Q: The target is a dual specificity protein phosphatase from Synechococcales, or possibly one domain of it: MAVEPSTTQSIQRFRINWVLINDLAIGPAPRAERHIQRLKAAGIHGVLSLCSLEEAKPPQGFTDQFQCQRILLPDHRSPEVLTLHQLKSSLIALSELRQQGPVFVHCVAAVERSPLICMAWLVQQQQLNPSEALDYLMQVHPGSNPLPRQLALLKQLNETQNQ

The starting design is a 76-residue minibinder: MTKKEQIEKIKELLEKRELRKAWKEFRLLVADEGEEAWEYYDKYYDRFKNLILEGNDEEFVKLMIKMIKKFFGKEE

Predicted complex (target, then binder):
């Protein structure tokens, strides 16, 4: 069997993609000591984790190296549906963390939950509509693949910003 | 952009095998349809992902066209 993808996959497993340089970054869950070093070298100060510890346990000493917040969000596998309240709570946590420096947002694979929160940030803070936010995020983080129901949630967020 | 125009754009992208762009537009199309369409999409999410990762472009295209016909046929 050809294993070309798995060979290239080992080179690109953990990566840090800037949504806005020196402000907000996205990537998969940190799993190893080397990932701590990569985040520090990138200048990351805060980390917003959107998955449970059972889904992805951080490396030893991770919370000693970064200002950390954890908000559990459901994804397509969960019977629970992600709510506007959860989205807004995640944005508040992100705002708090960003006061101290650049922030890294992650879930397990950075496919659904962390892309959605980054898009919500773009809608709220950068005045993009949901389609523009999706297009931009897919350019800087090609693995982004939020659900249609989650994209509908961004529309609700955008509409409430004028009140 | 009208729903018909979105569907035509998706079909054009599928024909060109710009599958990730077609998939993006399809998510936007489905986002406006409501709970029934969202639930159906959620059930097929992993299949779309696996087909594109496996490079099975033909089955990816067939699946998306099938869903378009199911939820957005000419009656809409």
């Amino acid at each position: 069997m050809a294993v070309e993808p798995s060979t290239t996959q080992s080179i690109q497993r953990f990566r840090i993609n800037w949504v806005l340089i020196n402000d907000l970054a996205i990537g998969p869950a940190p799993r190893a000591e080397r990932h701590i070093q990569r985040l520090k070298a990138a200048g990351i100060h805060g980390v917003l984790s959107l998955c449970s510890l059972e889904e992805a346990k951080p490396p030893q000493g991770f919370t000693d190296q970064f200002q950390c917040q954890r908000i559990l969000l459901p994804d397509h596998r969960s019977p629970e549906v992600l709510t506007l309240h959860q989205l807004k709570s995640s944005l508040i946590a992100l705002s708090e963390l960003r006061q101290q420096g650049p922030v890294f947002v992650h879930c397990v694979a950075a496919v659904e939950r962390s892309p959605l929160i980054c898009m919500a940030w773009l809608v709220q803070q950068q005045q993009l509509n949901p389609s523009e936010a999706l297009d931009y995020l897919m350019q800087v983080h090609p693995g982004s693949n939020p659900l249609p129901r989650q994209l509908a949630l961004l529309k609700q967020l955008n509409e409430t910003q004028n009140q | 952009m009208t729903k018909k125009e979105q569907i035509e754009k998706i079909k054009e992208l599928l024909e060109k095998r710009e599958l990730r762009k077609a998939w993006k537009e399809f998510r936007l199309l489905v986002a406006d349809e409501g709970e029934e369409a969202w639930e159906y999409y959620d059930k097929y999410y992993d299949r779309f992902k696996n087909l594109i990762l496996e490079g099975n472009d033909e089955e990816f295209v067939k699946l998306m066209i099938k869903m378009i016909k199911k939820f957005f046929g000419k009656e809409e």

How does it sit on the target?

A: All the structures and binding effects here are computed predictions, not measurements. On the binder's second helix, Lys24 and Leu28 lie against the target's Leu134, Trp23 and Arg27 meet its Asn145, and Val30 and Ala31 touch its Pro148. On the third helix, Trp38, Tyr41 and Tyr45 cover the target loop around Leu147 and Pro148, Glu35 and Asp42 pair with its Arg149, and Asp46 hydrogen-bonds to its His76. Throughout, His76 and higher numbers belong to the target, and lower numbers to the binder.

Each mutant is built on the parent sequence, the best design so far, which changes only when a mutant outranks it.

Q: Should I expect Trp23 to His, Lys24 to Ile and Arg27 to Ile to leave binding intact, or change it?

A: Change it, much for the worse, by prediction. His23 loses the target's Asn145, Ile24 cannot keep lysine's salt bridge to Asp135, and Ile27 touches Leu151 instead of hydrogen-bonding to Asn145. The binder also shifts. Losing several anchors together may be the cause.

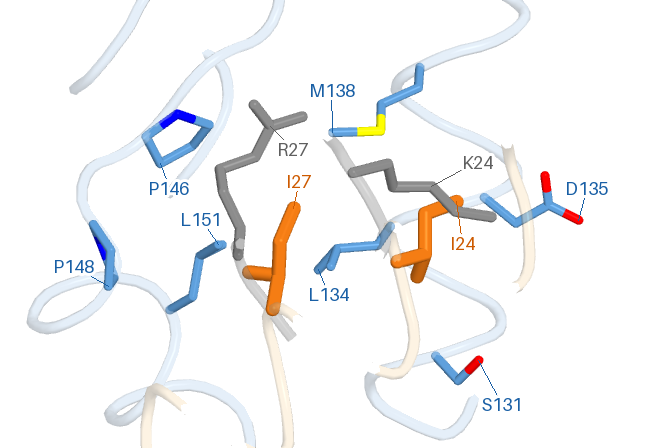
Arg27 to Ile and Lys24 to Ile, with old side chains gray, new ones orange, and target residues including Asp135 and Leu151 blue. Throughout, dashed lines are the polar contacts of just the one model drawn; the text follows the consensus of the predictions, so the two can differ.

Q: Do Ala31 to Gly, Trp38 to His and Asp42 to Asn confer improved recognition of the target?

A: No, predicted recognition worsens sharply. Trp38 spans the target's Pro148, Arg149 and Ala152, whereas the smaller histidine reaches only Arg149. Gly31 just grazes Pro148, and neutral Asn42 gives up the salt bridge to Arg149. Both packing and charge pairing seem to suffer.

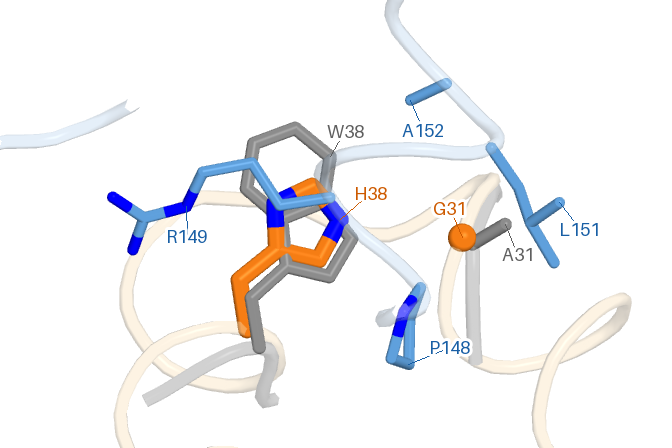
Trp38 to His and Ala31 to Gly beside the target's Pro148, Arg149 and Ala152.

Q: What's the binding outcome of Tyr41 to Thr with Asp46 to Asn?

A: A large predicted reduction. Tyr41 rests on the target's Leu147 and Pro148, but the short threonine hardly reaches that loop, and Ala31 loses Pro148 too. New hydrogen bonds from Trp23 and Arg27 do not compensate. Since Asn46 still bonds to His76, the missing ring is the likelier cause.

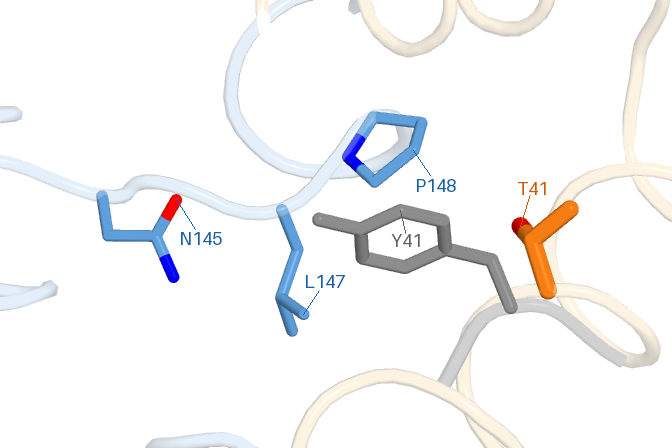
Tyr41 to Thr beside the target's Asn145, Leu147 and Pro148.

Q: Would a mutant with Glu39 to Asn and Glu54 to Asn bind weaker than the parent sequence, or stronger?

A: Stronger, the predictions suggest. Glu39 only brushes the target's Arg149, while Asn39 hydrogen-bonds to it, perhaps because the shorter amide fits better. Position 54 has no stable target contact either way, so Asn39 is the more plausible contributor, though it is not tested alone. Both mutations enter the parent sequence.

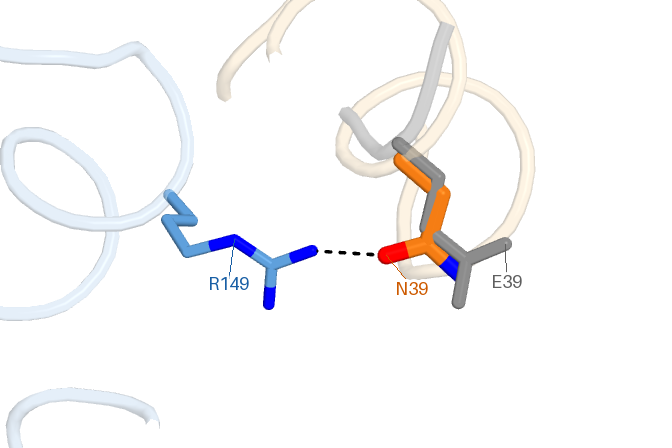
Glu39 to Asn beside the target's Arg149.

Q: Should Glu35 to Asp and Asp46 to Gly go into the affinity-maturation round?

A: No; they are predicted to undermine binding. Asp35 keeps the charge but is one carbon shorter, and the salt bridge to the target's Arg149 disappears. Gly46 has no side chain to bond with His76 and may also loosen the helix.

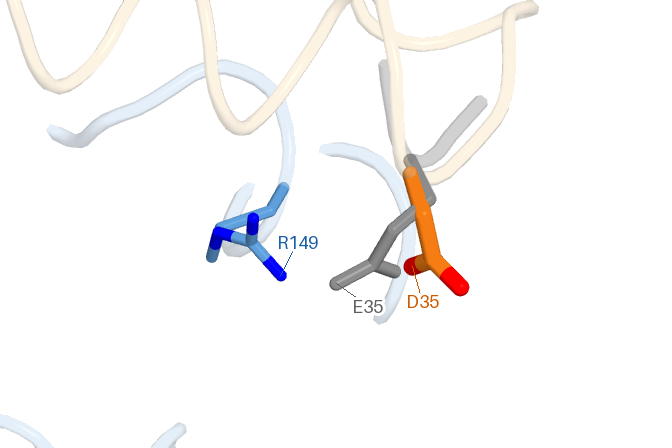
Glu35 to Asp beside the target's Arg149.

Q: I'm deciding whether to order Leu28 to Pro with Tyr41 to Arg. Does it bind better or worse than the parent sequence?

A: Far worse in the predictions, which find no reliable placement for it. Leu28 normally rests on the target's Ser131 and Leu134, and Tyr41 on Leu147 and Pro148. Proline probably disrupts the helix, while arginine would bring charge to a nonpolar patch.

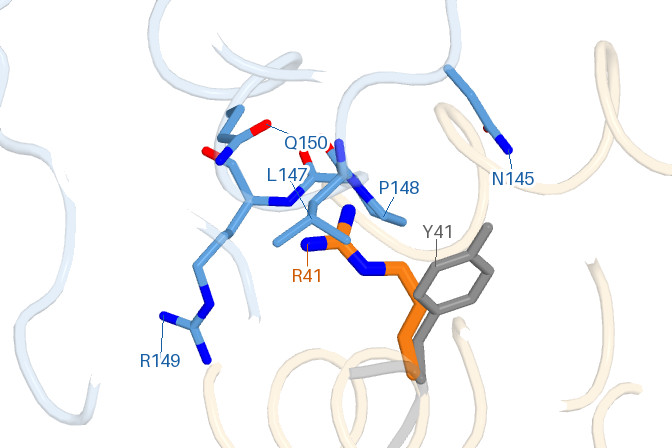
Tyr41 to Arg, with the mutant laid onto the parent's pose, near the target's Leu147, Pro148 and Arg149.

Q: Will Tyr45 to Phe and Leu53 to Met leave binding intact, or change it?

A: Change it, for the better, as modelled. Phe45 keeps tyrosine's contacts with the target's His76, Asn145 and Leu147, so the hydroxyl looks dispensable. Neither residue at 53 engages the target steadily. The contacts don't explain the gain, but both mutations carry forward.

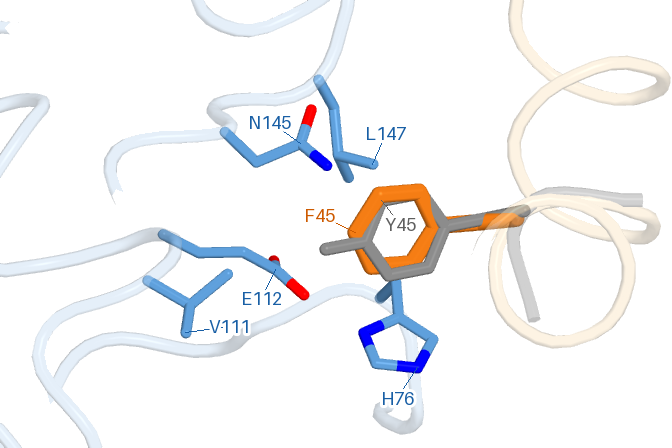
Tyr45 to Phe among the target's His76, Val111, Asn145 and Leu147.

Q: Do Lys24 to Phe and Asp46 to Ser improve recognition?

A: No, computed recognition is much worse, and the binder's position becomes uncertain. Phenylalanine cannot replace the salt bridge from Lys24 to the target's Asp135, and serine may be too short to bond with His76 as Asp46 does.

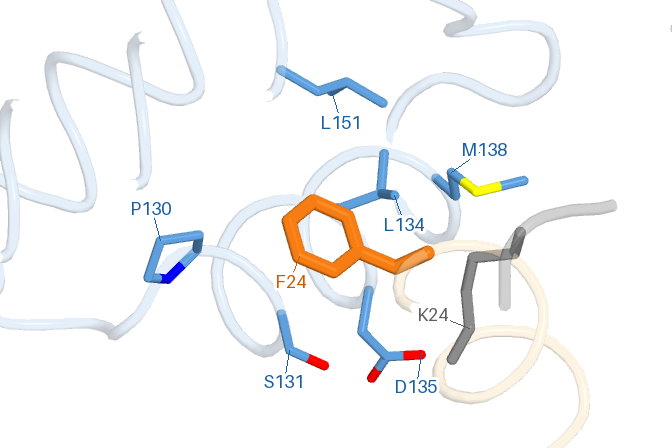
Lys24 to Phe near the target's Leu134, Asp135 and Met138.

Q: What happens to binding with Ala31 to Leu, Trp38 to Asp and Asn39 to Glu?

A: A steep reduction is predicted, with no dependable bound structure. Judging from the old contacts, leucine may crowd the target's Pro148, aspartate removes the broad ring covering Pro148 and Ala152, and Glu39 replaces the amide that bonds to Arg149.

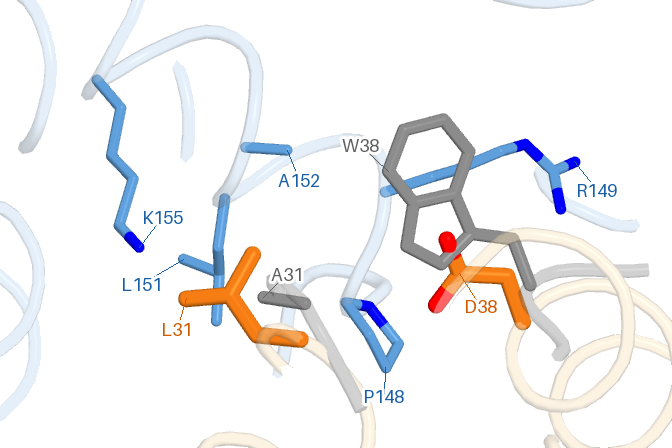
Ala31 to Leu and Trp38 to Asp near the target's Pro148, Arg149 and Ala152.

Q: Would Lys24 to Leu with Ala31 to Val bind weaker than the parent sequence, or stronger?

A: Much weaker, by prediction. Val31 adds the target's Leu151 and Ala152 to alanine's contact with Pro148. However, Leu24 loses lysine's packing and its salt bridge to Asp135, and Leu28 leaves Ser131. Extra nonpolar contact at one spot apparently cannot offset those losses.

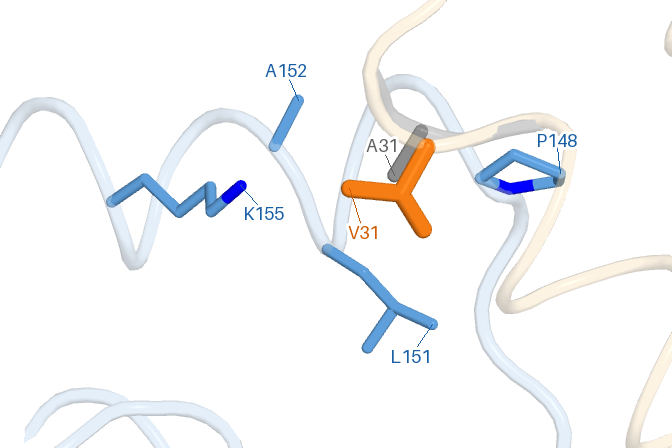
Ala31 to Val beside the target's Pro148, Leu151 and Ala152.

Q: Do Lys24 to Phe and Tyr41 to His belong in affinity maturation?

A: No; they seem to undermine modelled binding badly. Phe24 lies against the target's Leu134, Asp135 and Met138 but offers no positive charge, and His41 keeps Pro148 while losing Leu147. Despite new loop contacts from Arg27 and Asp42, Leu28 leaves Ser131 and Glu35 loses its salt bridge to Arg149. Packing alone may not be enough at position 24.

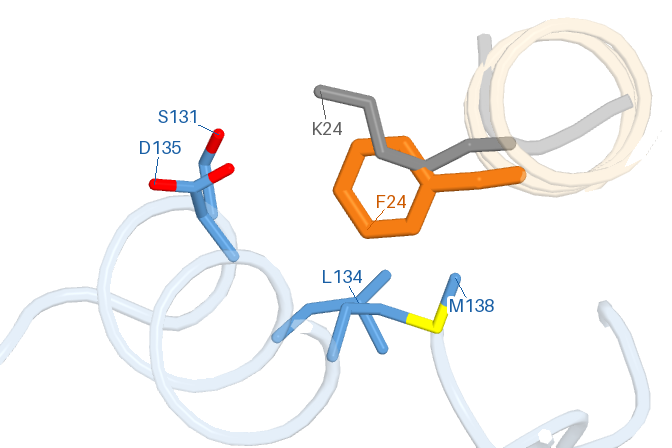
Lys24 to Phe with the target's Ser131, Leu134, Asp135 and Met138.

Q: Suppose I order Leu28 to Gln, Ala31 to Leu and Tyr41 to Met. Is that better or worse than the parent sequence?

A: Worse; expected binding drops heavily, and no trustworthy pose emerges. Glutamine would put a polar group by the target's Leu134, leucine may be too bulky against Pro148, and methionine lacks the flat ring that covers Leu147. Any of these could contribute.

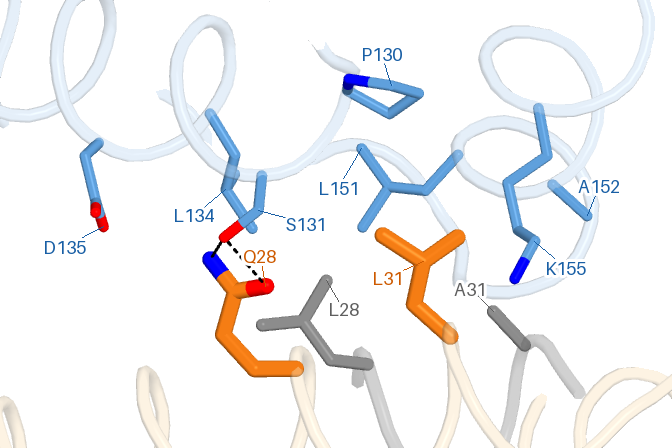
Ala31 to Leu and Leu28 to Gln near the target's Ser131, Leu134 and Leu151.

Q: Should I expect Lys21 to Gln, Trp23 to Ser and Leu28 to Phe to change binding?

A: Yes, for the better, according to the predictions. Phe28 keeps leucine's contacts with the target's Ser131 and Leu134 and extends to Pro130, Leu151 and Lys155. Ser23 only skims Asn145, where tryptophan packs, and Gln21 comes just within reach of Asp135 and Met138. The binder shifts, adding hydrogen bonds from Lys24 to Ser131 and from Arg27 to the Pro146 backbone. The larger ring at 28 plausibly fills a nonpolar hollow, though its effect is not isolated. All three join the parent sequence.

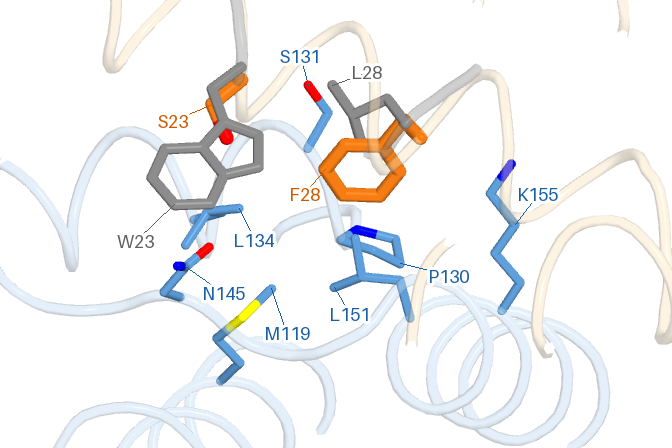
Leu28 to Phe and Trp23 to Ser with the target's Pro130, Leu134, Asn145 and Leu151.

Q: Does Ala31 to Gly with Asp42 to Ile give better recognition?

A: No, predicted recognition falls a long way. Ile42 trades the salt bridge with the target's Arg149 for packing on Pro148 and Leu151. Gly31 gives up Pro148 and Ala152 for a backbone hydrogen bond to Lys155. The binder moves and Asn39 also loses Arg149, which suggests that this arginine needs its polar partners.

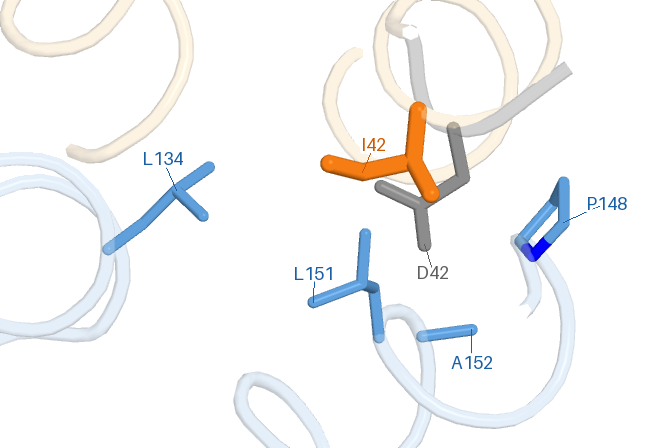
Asp42 to Ile, with the old binder laid onto the new pose, near the target's Pro148 and Leu151.

Q: What's the outcome of Lys24 to Trp, Glu35 to Asp and Asn39 to Tyr?

A: A large reduction in computed binding, without a convincing docked arrangement. Bulky rings replace Lys24, which bonds to the target's Ser131 and Asp135, and Asn39, which bonds to Arg149. Glu35 has little contact in this parent, so shortening it may matter less.

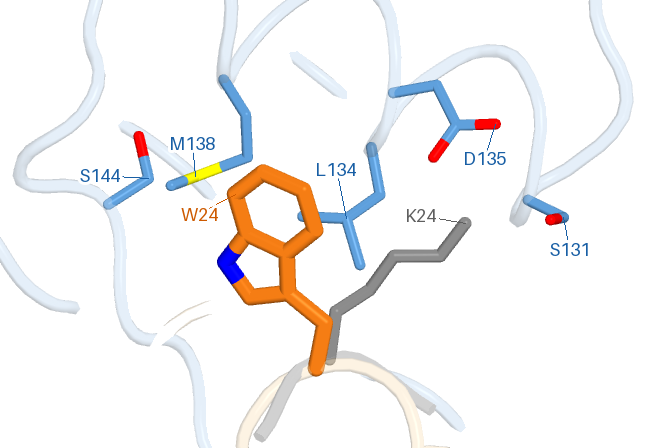
Lys24 to Trp near the target's Ser131, Asp135 and Met138.

Q: Would Lys24 to Tyr, Arg27 to Ser and Ala31 to Arg make binding weaker or stronger?

A: Far weaker is the prediction, and the mutant cannot be placed with confidence. It removes the charge paired with the target's Asp135 and the long side chain bonding to Asn145 and Pro146. Arginine probably also overfills alanine's spot against Pro148 and Ala152.

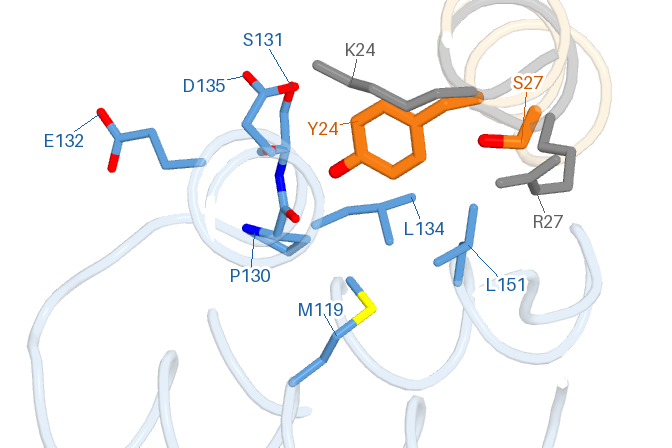
Lys24 to Tyr and Arg27 to Ser, with the mutant laid onto the parent's pose, near the target's Ser131, Asp135 and Leu151.

Q: Should Arg27 to Tyr and Asp42 to Ser go forward for maturation?

A: No; they are expected to damage binding severely. The pose is unresolved, so the reason is an inference: serine cannot keep the salt bridge to the target's Arg149, and a rigid tyrosine may fit poorly where flexible Arg27 reaches Asn145 and Pro146.

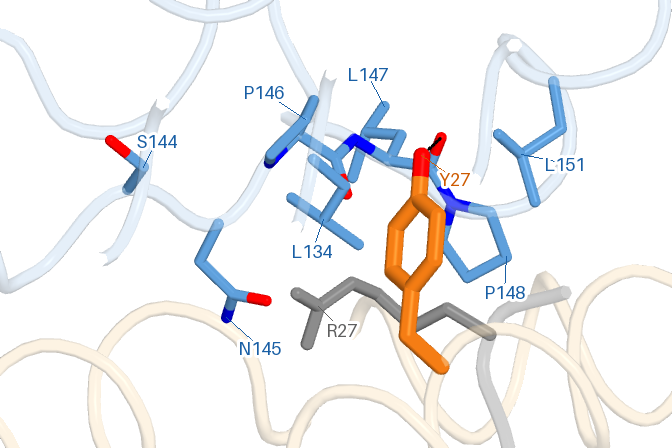
Arg27 to Tyr near the target's Asn145, Pro146 and Pro148.

Q: I'm considering ordering Arg27 to Ile, Val30 to Met and Asn50 to Asp. Does that bind better or worse than the parent sequence?

A: Better; predicted binding improves, and all three are kept. Ile27 exchanges arginine's hydrogen bonds for nonpolar contact with the target's Pro146, Pro148 and Leu151. Met30 stays on Pro148, and position 50 still has no steady contact. A few packing contacts lapse elsewhere, but Tyr41 now bonds to Asn145, Asp42 touches His76 and Phe45 reaches Val111. Ile27 also appears in the poorly ranked mutant with His23 and Ile24, so its value may depend on its neighbours.

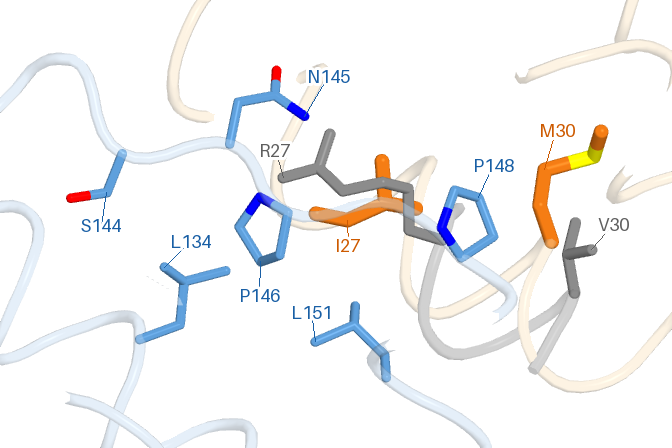
Arg27 to Ile and Val30 to Met beside the target's Pro146, Pro148 and Leu151.

Q: Which design comes out best overall?

A: That mutant, which has a confidently modelled interface and is predicted to bind far better than the start: MTKKEQIEKIKELLEKRELRQASKEFIFLMADEGEEAWNYYDKYFDRFKDLIMNGNDEEFVKLMIKMIKKFFGKEE

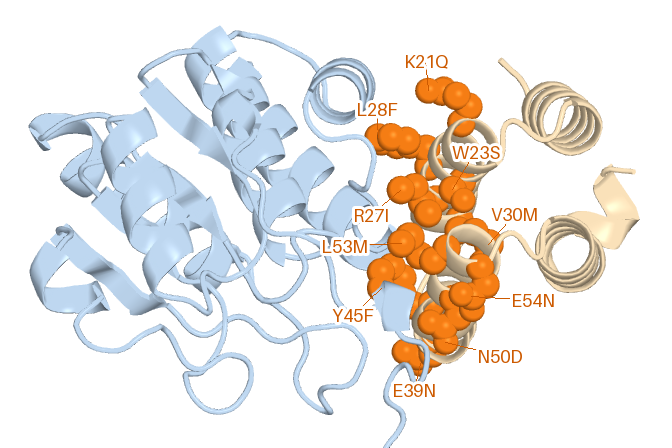
The final complex, with the target pale blue, the binder pale orange and side chains that differ from the start as orange spheres.

Q: What does this target want from a binder?

A: The predictions favor a nonpolar centre with polar anchors around it, though the mutations come in groups, so individual roles are inferred. Aromatic rings at binder positions 38, 41 and 45 cover the target's Leu147 and Pro148 region. Phe28 spans Leu134 and Leu151, with nonpolar Ile27 and Met30 and a small Ala31 alongside.

Around that centre, they favor Lys24 for the target's Asp135, Asp32 for Lys155, and a hydrogen-bonding side chain at 46 for His76. Glu35, Asn39 and Asp42 together hold Arg149.

They disfavor mutants that replace Lys24 with nonpolar or aromatic residues, shrink or remove the rings at 38 and 41, neutralize Asp42, swap Ala31 for glycine or something bulkier, or put proline in the contact helix.